# Mutating a minibinder against a Bacteroidota tetratricopeptide repeat protein

The binder covers a broad, mostly helical surface of a tetratricopeptide repeat protein from Bacteroidota, where tyrosines and aliphatic side chains mingle with charged groups.

Target: MKKLISISLIALILINSEISKAQTLQDAFTKSYTLEYAGKYSEAISILKGFYDEKSYEQNLRLGYLSYEAQQYTESENYYSKAMTIMPYSIEAKLGYVLPLNAKGNMNKMVEVYNDILKIDPQNSKVNYRMGYISYTNKDYKSAYNYFEKVVNLYPFDYDGLIMFAWCNLQLSKTAEAKVLFNKVLLLSPSDASALEGLSKIK

Starting binder, 76 residues: FRRERPSLPRLNYLERRAIFEEFKAKIKDMTEEEKLEEMRKFKRELEPYGDDFHFPPGPPDDDDEDDRLIYLFFAV

Here is the predicted structure of the unmutated complex.
Amino acid sequence: MKKLISISLIALILINSEISKAQTLQDAFTKSYTLEYAGKYSEAISILKGFYDEKSYEQNLRLGYLSYEAQQYTESENYYSKAMTIMPYSIEAKLGYVLPLNAKGNMNKMVEVYNDILKIDPQNSKVNYRMGYISYTNKDYKSAYNYFEKVVNLYPFDYDGLIMFAWCNLQLSKTAEAKVLFNKVLLLSPSDASALEGLSKIK
Amino acid sequence: FRRERPSLPRLNYLERRAIFEEFKAKIKDMTEEEKLEEMRKFKRELEPYGDDFHFPPGPPDDDDEDDRLIYLFFAV
Repeated sequence: MKKLISISLIALILINSEISKAQTLQDAFTKSYTLEYAGKYSEAISILKGFYDEKSYEQNLRLGYLSYEAQQYTESENYYSKAMTIMPYSIEAKLGYVLPLNAKGNMNKMVEVYNDILKIDPQNSKVNYRMGYISYTNKDYKSAYNYFEKVVNLYPFDYDGLIMFAWCNLQLSKTAEAKVLFNKVLLLSPSDASALEGLSKIK
Repeated sequence: FRRERPSLPRLNYLERRAIFEEFKAKIKDMTEEEKLEEMRKFKRELEPYGDDFHFPPGPPDDDDEDDRLIYLFFAV
């Protein structure tokens, strides 16, 4: 009992020492995940900065994310920008780049980034959904229809795509189509208040 | 790059509309800079509901500038 307790205490001290220092880039990444899950974002950033190589895609991507979680939005934007320069076709880095842009309220640049993603991957459901939502909010229902159609074509029983496409069809006076879509929503989400409201507007 | 996290159960339409209207009332008389800060804070409070959390549009009526600001900020 005494010997096991002493060994456990020594192991705990060694574990804490290794958490505060990194031997390799791989070790720095491992420790950064432990610190991230503990909510210690500035410490995770500090560990990784000890091995920082500004030409590393992976380091810039990881620091971009950690900086965003640390509410360091300008730093996050800079790291993600470097990642996108290194890998200009990375959708992963572009989706990350949107995070600090949104936090800073830069909607125009966000839309530019989303359009760049759609040039690379025209059927990207996440981006088509977001562009459809933005278009719908701006009352551009024709553009929203085209975006949401791409989403629903790939995910024909997904709540978010179905409900938005249903409302979009209703706004375009495509009432037969809207009715079909709202009823599909009710299969997925029984008594859905949004679907019932949409149906109440159809005669 | 974001690692996947557990999410709380999705809020229904009426719950999300109630949250939207309460938040809109909170920020109504703030400056644009203050509204942005409040939206950043609120988005962090809502993170347990997932990174795709958004507000459903209300009936397509007289949306004001604050309605559009909130919808677009939470469009992700």

Nothing here is measured: structures and binding effects alike are computational predictions. Each trial mutates the reference, meaning the best binder so far.

## Trial 1

Problem: What follows from P to I at position 57, in a loop, with F to E at position 73, in helix 3?

Solution: The pair is strongly disfavored by the calculation. In the reference, P57 rests against target Y136 and M164, while binder F73 meets target N102 and A103 and hydrogen-bonds to N102 through its backbone. The variant cannot be placed reliably. Lost loop rigidity or the new charge could be responsible.

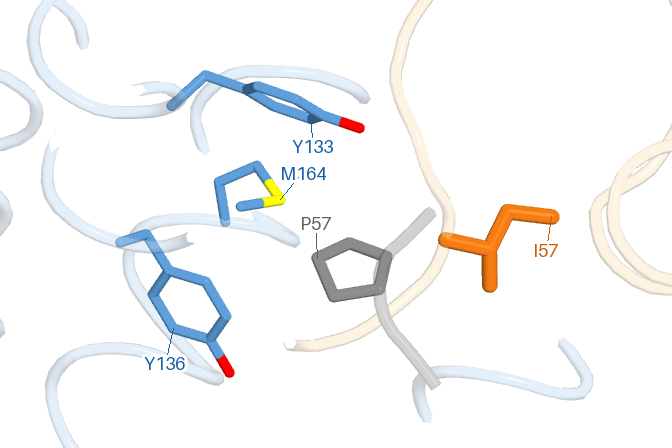
P (gray) to I (orange) at position 57, overlaid on the reference pose, with target Y133, Y136 and M164 in blue. The close-ups each come from a single predicted structure, whose polar contacts are dashed; the discussion ignores those that don't recur across predictions.

## Trial 2

Problem: How does P to K at loop position 59 fare?

Solution: The calculation disfavors it. Binder P59 only grazes target E197. Lysine might seem a natural partner for that acid, but no dependable arrangement emerges, so the proline may matter for loop shape.

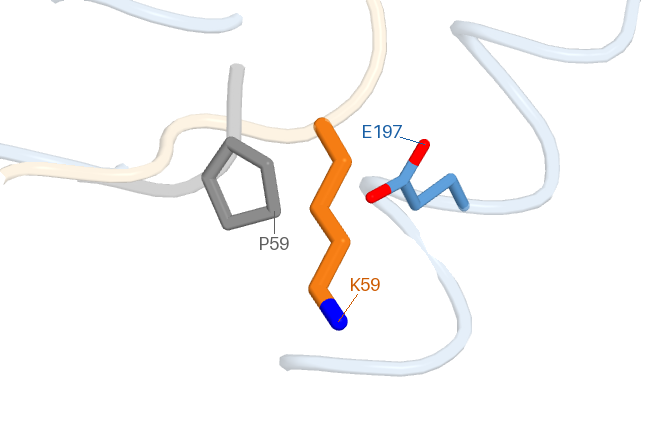
P to K at position 59, with target E197.

## Trial 3

Problem: What about R to F at loop position 3, with A to V at position 75 in helix 3?

Solution: This combination is disfavored. Binder R3 lies against target Y37 and hydrogen-bonds to it, whereas phenylalanine finds no lasting partner. The valine keeps alanine's contact with target Y133 and adds a backbone hydrogen bond to target R130. Losing the arginine plausibly explains the cost, though neither mutation is isolated.

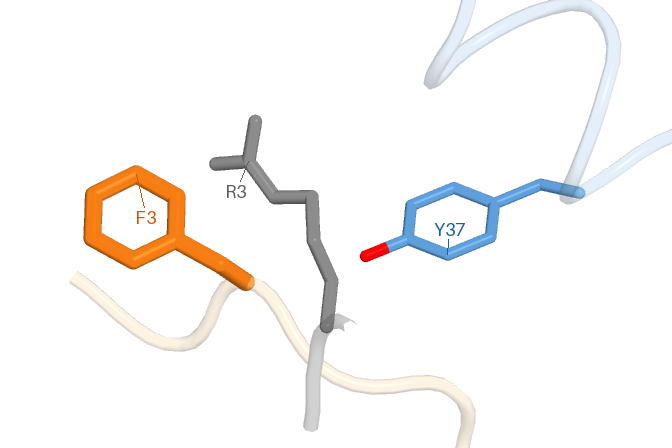
R to F at position 3, with target Y37 and the reference overlaid on the new pose.

## Trial 4

Problem: What is the effect of E to Y at position 47, in helix 2?

Solution: It is strongly disfavored by the calculation. Binder E47 sits near target E69, so removing its charge should ease repulsion, yet the tyrosine variant has no trustworthy placement. The contacts do not explain this.

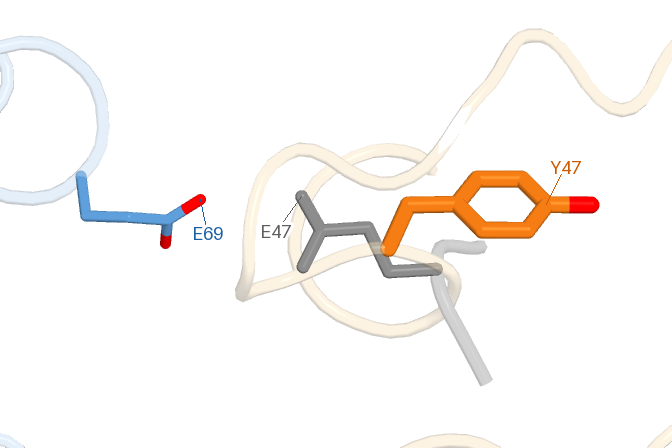
E to Y at position 47, with target E69.

## Trial 5

Problem: How does P to F at loop position 56 compare with the reference?

Solution: The mutation is disfavored. The proline merely brushes target Y133, and with phenylalanine the binder's position becomes uncertain. A bulky aromatic ring may fit this loop poorly.

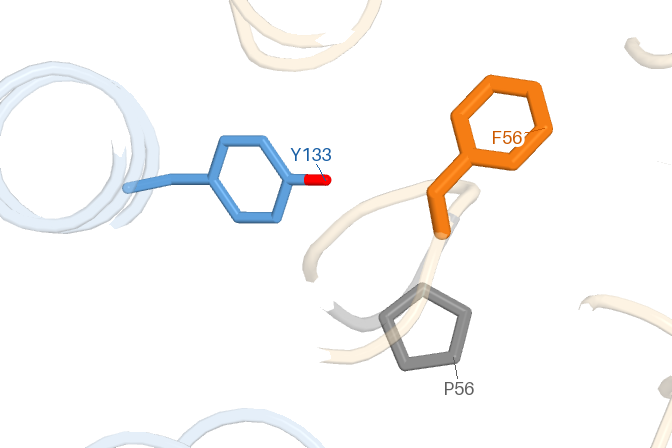
P to F at position 56, overlaid on the reference pose, with target Y133.

## Trial 6

Problem: What happens with E to L at position 47 and P to E at position 57?

Solution: The calculation strongly disfavors them. Leucine removes the acid near target E69, and glutamate puts a charge where proline meets the largely nonpolar target Y136 and M164. No reliable complex results, and either mutation could be the cause.

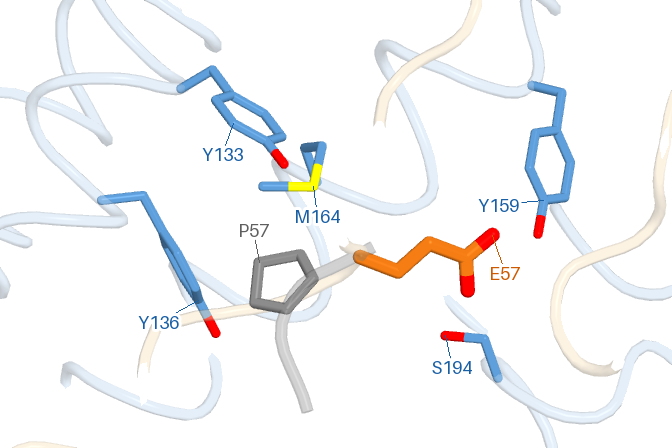
P to E at position 57, overlaid on the reference pose, with target Y133, Y136 and M164.

## Trial 7

Problem: What does A to I at position 75 do?

Solution: It is strongly favored by the calculation, and this variant becomes the reference. Alanine reaches only target Y133. Isoleucine nestles against target Y129, R130 and Y133, and its backbone hydrogen-bonds to R130. The larger branched side chain probably fills space beside the tyrosine rings, outweighing the packing lost between binder R40 and target A103.

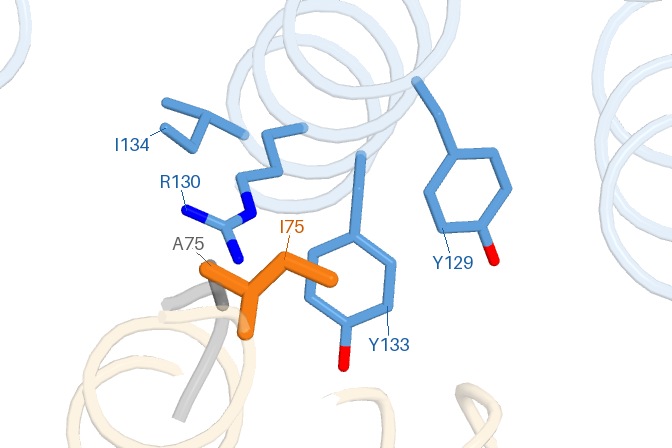
A to I at position 75, with target Y129, R130, Y133 and I134.

## Trial 8

Problem: With binder I75 in place, how do E to R at position 47 and P to I at position 56 fare?

Solution: Together they are strongly disfavored. Arginine turns the like-charge pairing with target E69 into a salt bridge, and isoleucine reaches target Y133 where proline has no consistent partner. However, the binder shifts, and its H54 loses a hydrogen bond to target Y129 and contact with target Y133. The local gains may come at the expense of the wider fit.

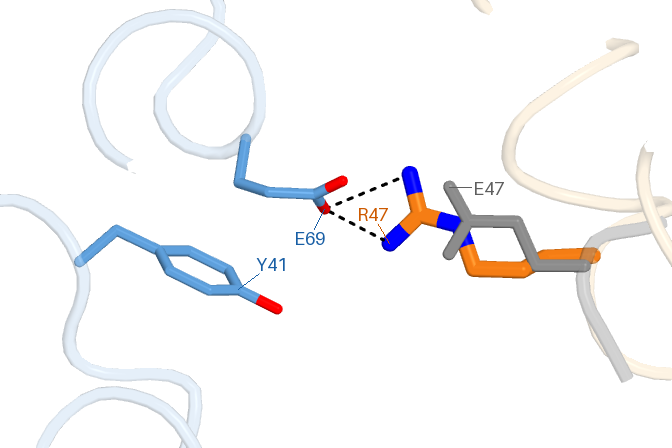
E to R at position 47, with target Y41 and E69.

## Trial 9

Problem: What comes of R to Y at loop position 10?

Solution: Tyrosine is disfavored by the calculation. Binder R10 forms a salt bridge with target D160, while its neutral replacement makes no sustained contact. The missing charge pair is the likely cost.

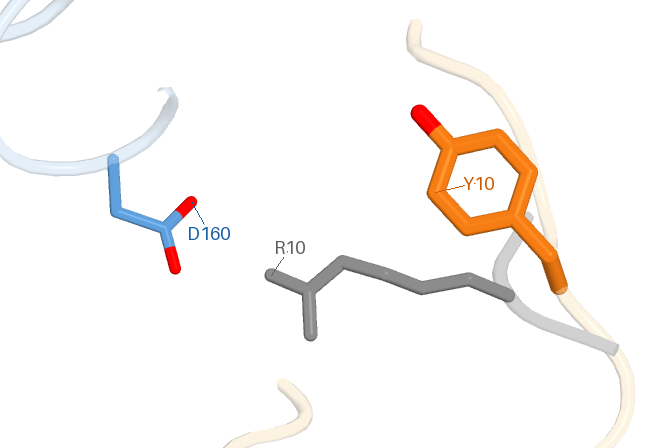
R to Y at position 10, with target D160.

## Trial 10

Problem: What about two loop mutations, H to F at position 54 and P to F at position 60?

Solution: The pair is strongly disfavored. Binder H54 touches target Y129 and Y133 and hydrogen-bonds to Y129; phenylalanine, lacking ring nitrogens, keeps only the packing against Y129. Binder position 60 retains target W167 but loses Q171. The binder also moves, taking helix 1 off target A193 and S194. Either mutation may contribute.

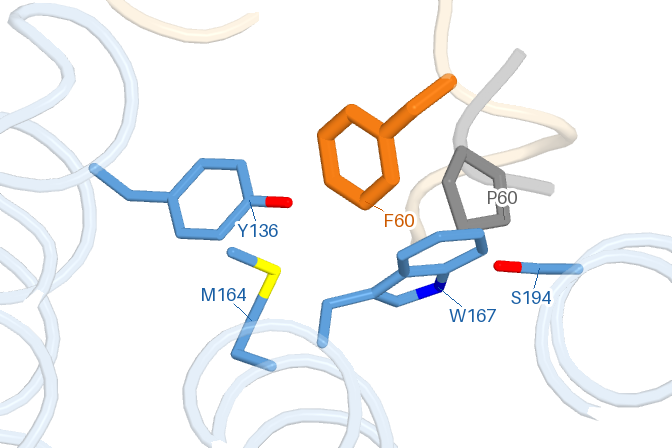
P to F at position 60, with target Y136, M164 and W167 and the reference overlaid on the new pose.

## Trial 11

Problem: How does E to R at position 47 fare alone?

Solution: The calculation strongly disfavors it. Replacing the glutamate near target E69, arginine here forms no salt bridge and only skims target Y65. The binder shifts, and its Y13 and L14 leave target A193. This mutation could therefore account for trial 8 without help from position 56.

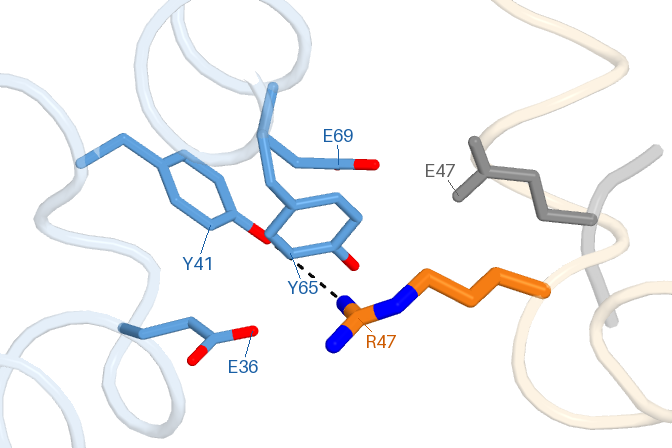
E to R at position 47, with target E36, Y41, Y65 and E69.

## Trial 12

Problem: What follows from R to H at loop position 2, with R to L at position 16 in helix 1?

Solution: The variant is disfavored. Both arginines make only glancing contacts, binder R2 with target E36, Y37 and Y65, and binder R16 with target Y159 and D160. Histidine instead meets target K126, leucine has no regular partner, and the shifted binder loses its H54 contacts with target Y129 and Y133. The positive charges may help orient the binder near those acids.

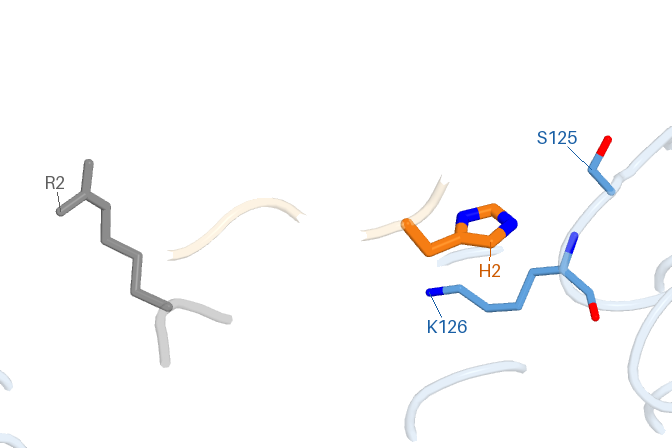
R to H at position 2, with target S125 and K126 and the reference overlaid on the new pose.

## Trial 13

Problem: What is the effect of E to Y at position 47 with I to Y at position 75?

Solution: These mutations are strongly disfavored by the calculation. They replace the acid near target E69 and the isoleucine against target Y129, R130 and Y133, leaving the complex uncertain. Tyrosine may be too large at position 75, but the mutation at 47 is costly by itself in trial 4.

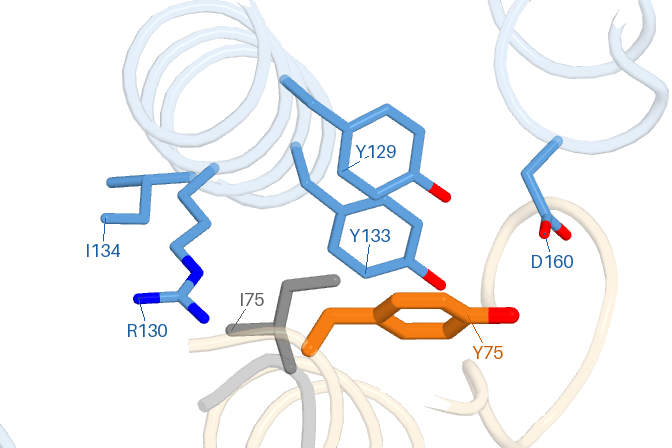
I to Y at position 75, with target Y129, R130 and Y133.

## Trial 14

Problem: What happens with F to L at position 42, in helix 2, and P to I at position 56?

Solution: The calculation favors the pair, and both join I75 in the reference. Neither side chain at position 42 holds a target contact. Unlike the proline, binder I56 settles against target I163 and M164, a good match for an aliphatic group. Elsewhere, binder F1 gains backbone hydrogen bonds to target L61 and R62, while binder P60 loses target W167. The hydrophobic contact is a plausible reason, but position 42 could act through the binder's fold.

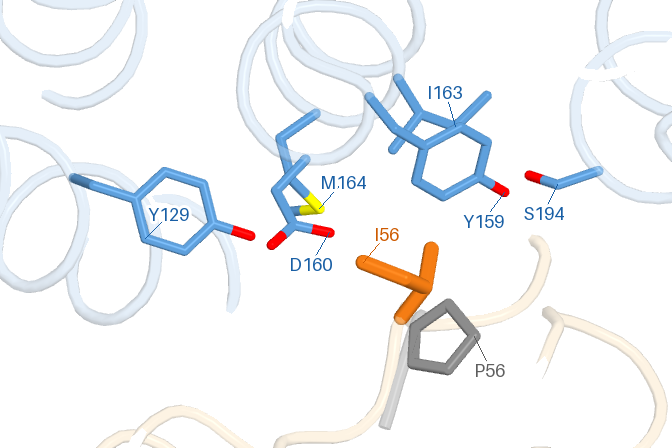
P to I at position 56, with target Y159, D160, I163 and M164.

## Trial 15

Problem: How do L to Y at position 72, in helix 3, and V to L at position 76, at the C-terminus, fare?

Solution: They are strongly disfavored by the calculation. Binder L72 fits against target M107, I134 and T137. Binder V76 contacts target V98, N102 and M110, with a backbone hydrogen bond to R130. The variant cannot be positioned with confidence, perhaps because one or both larger side chains crowd these sites.

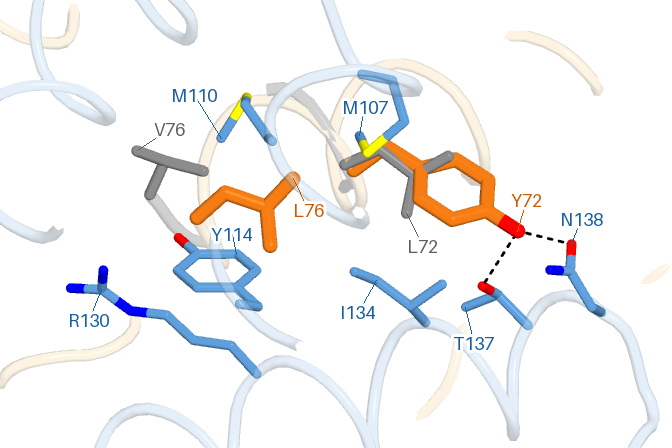
V to L at position 76 and L to Y at position 72, with target M107, M110, R130, I134 and T137.

## What the target wants

The best design comes from trial 14 and is strongly favored over the start, with a confidently predicted interface. It carries F to L at position 42, P to I at position 56 and A to I at position 75.

Final binder: FRRERPSLPRLNYLERRAIFEEFKAKIKDMTEEEKLEEMRKLKRELEPYGDDFHFIPGPPDDDDEDDRLIYLFFIV

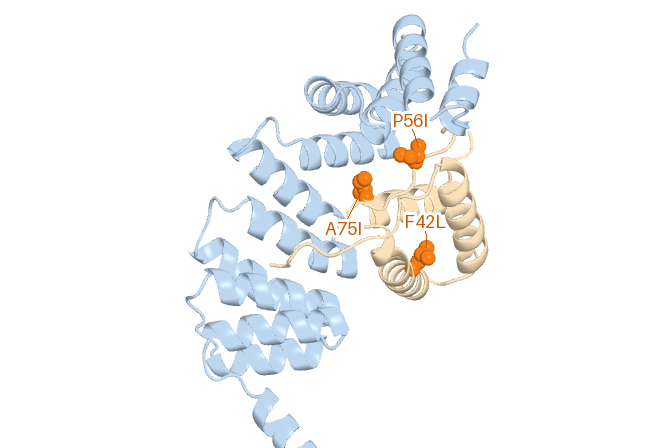
The final complex, with the target pale blue, the binder pale orange and side chains that differ from the start as orange spheres.

The predictions most clearly favor isoleucine at binder position 75, against target Y129, R130 and Y133. They also favor isoleucine at 56, against target I163 and M164, though that gain is seen only alongside leucine at 42. Single mutations support keeping binder R10 opposite target D160, proline at 59, and glutamate at 47 despite its acidic neighbor.

Paired mutations give weaker support for keeping the binder's hydrogen-bonding H54, its prolines at 57 and 60, its arginines at 2, 3 and 16, and its nonpolar L72, F73 and V76. The predictions argue against phenylalanine at 56, against enlarging 72 and 76 together, and against repairing an apparent charge clash without checking how the whole binder then sits.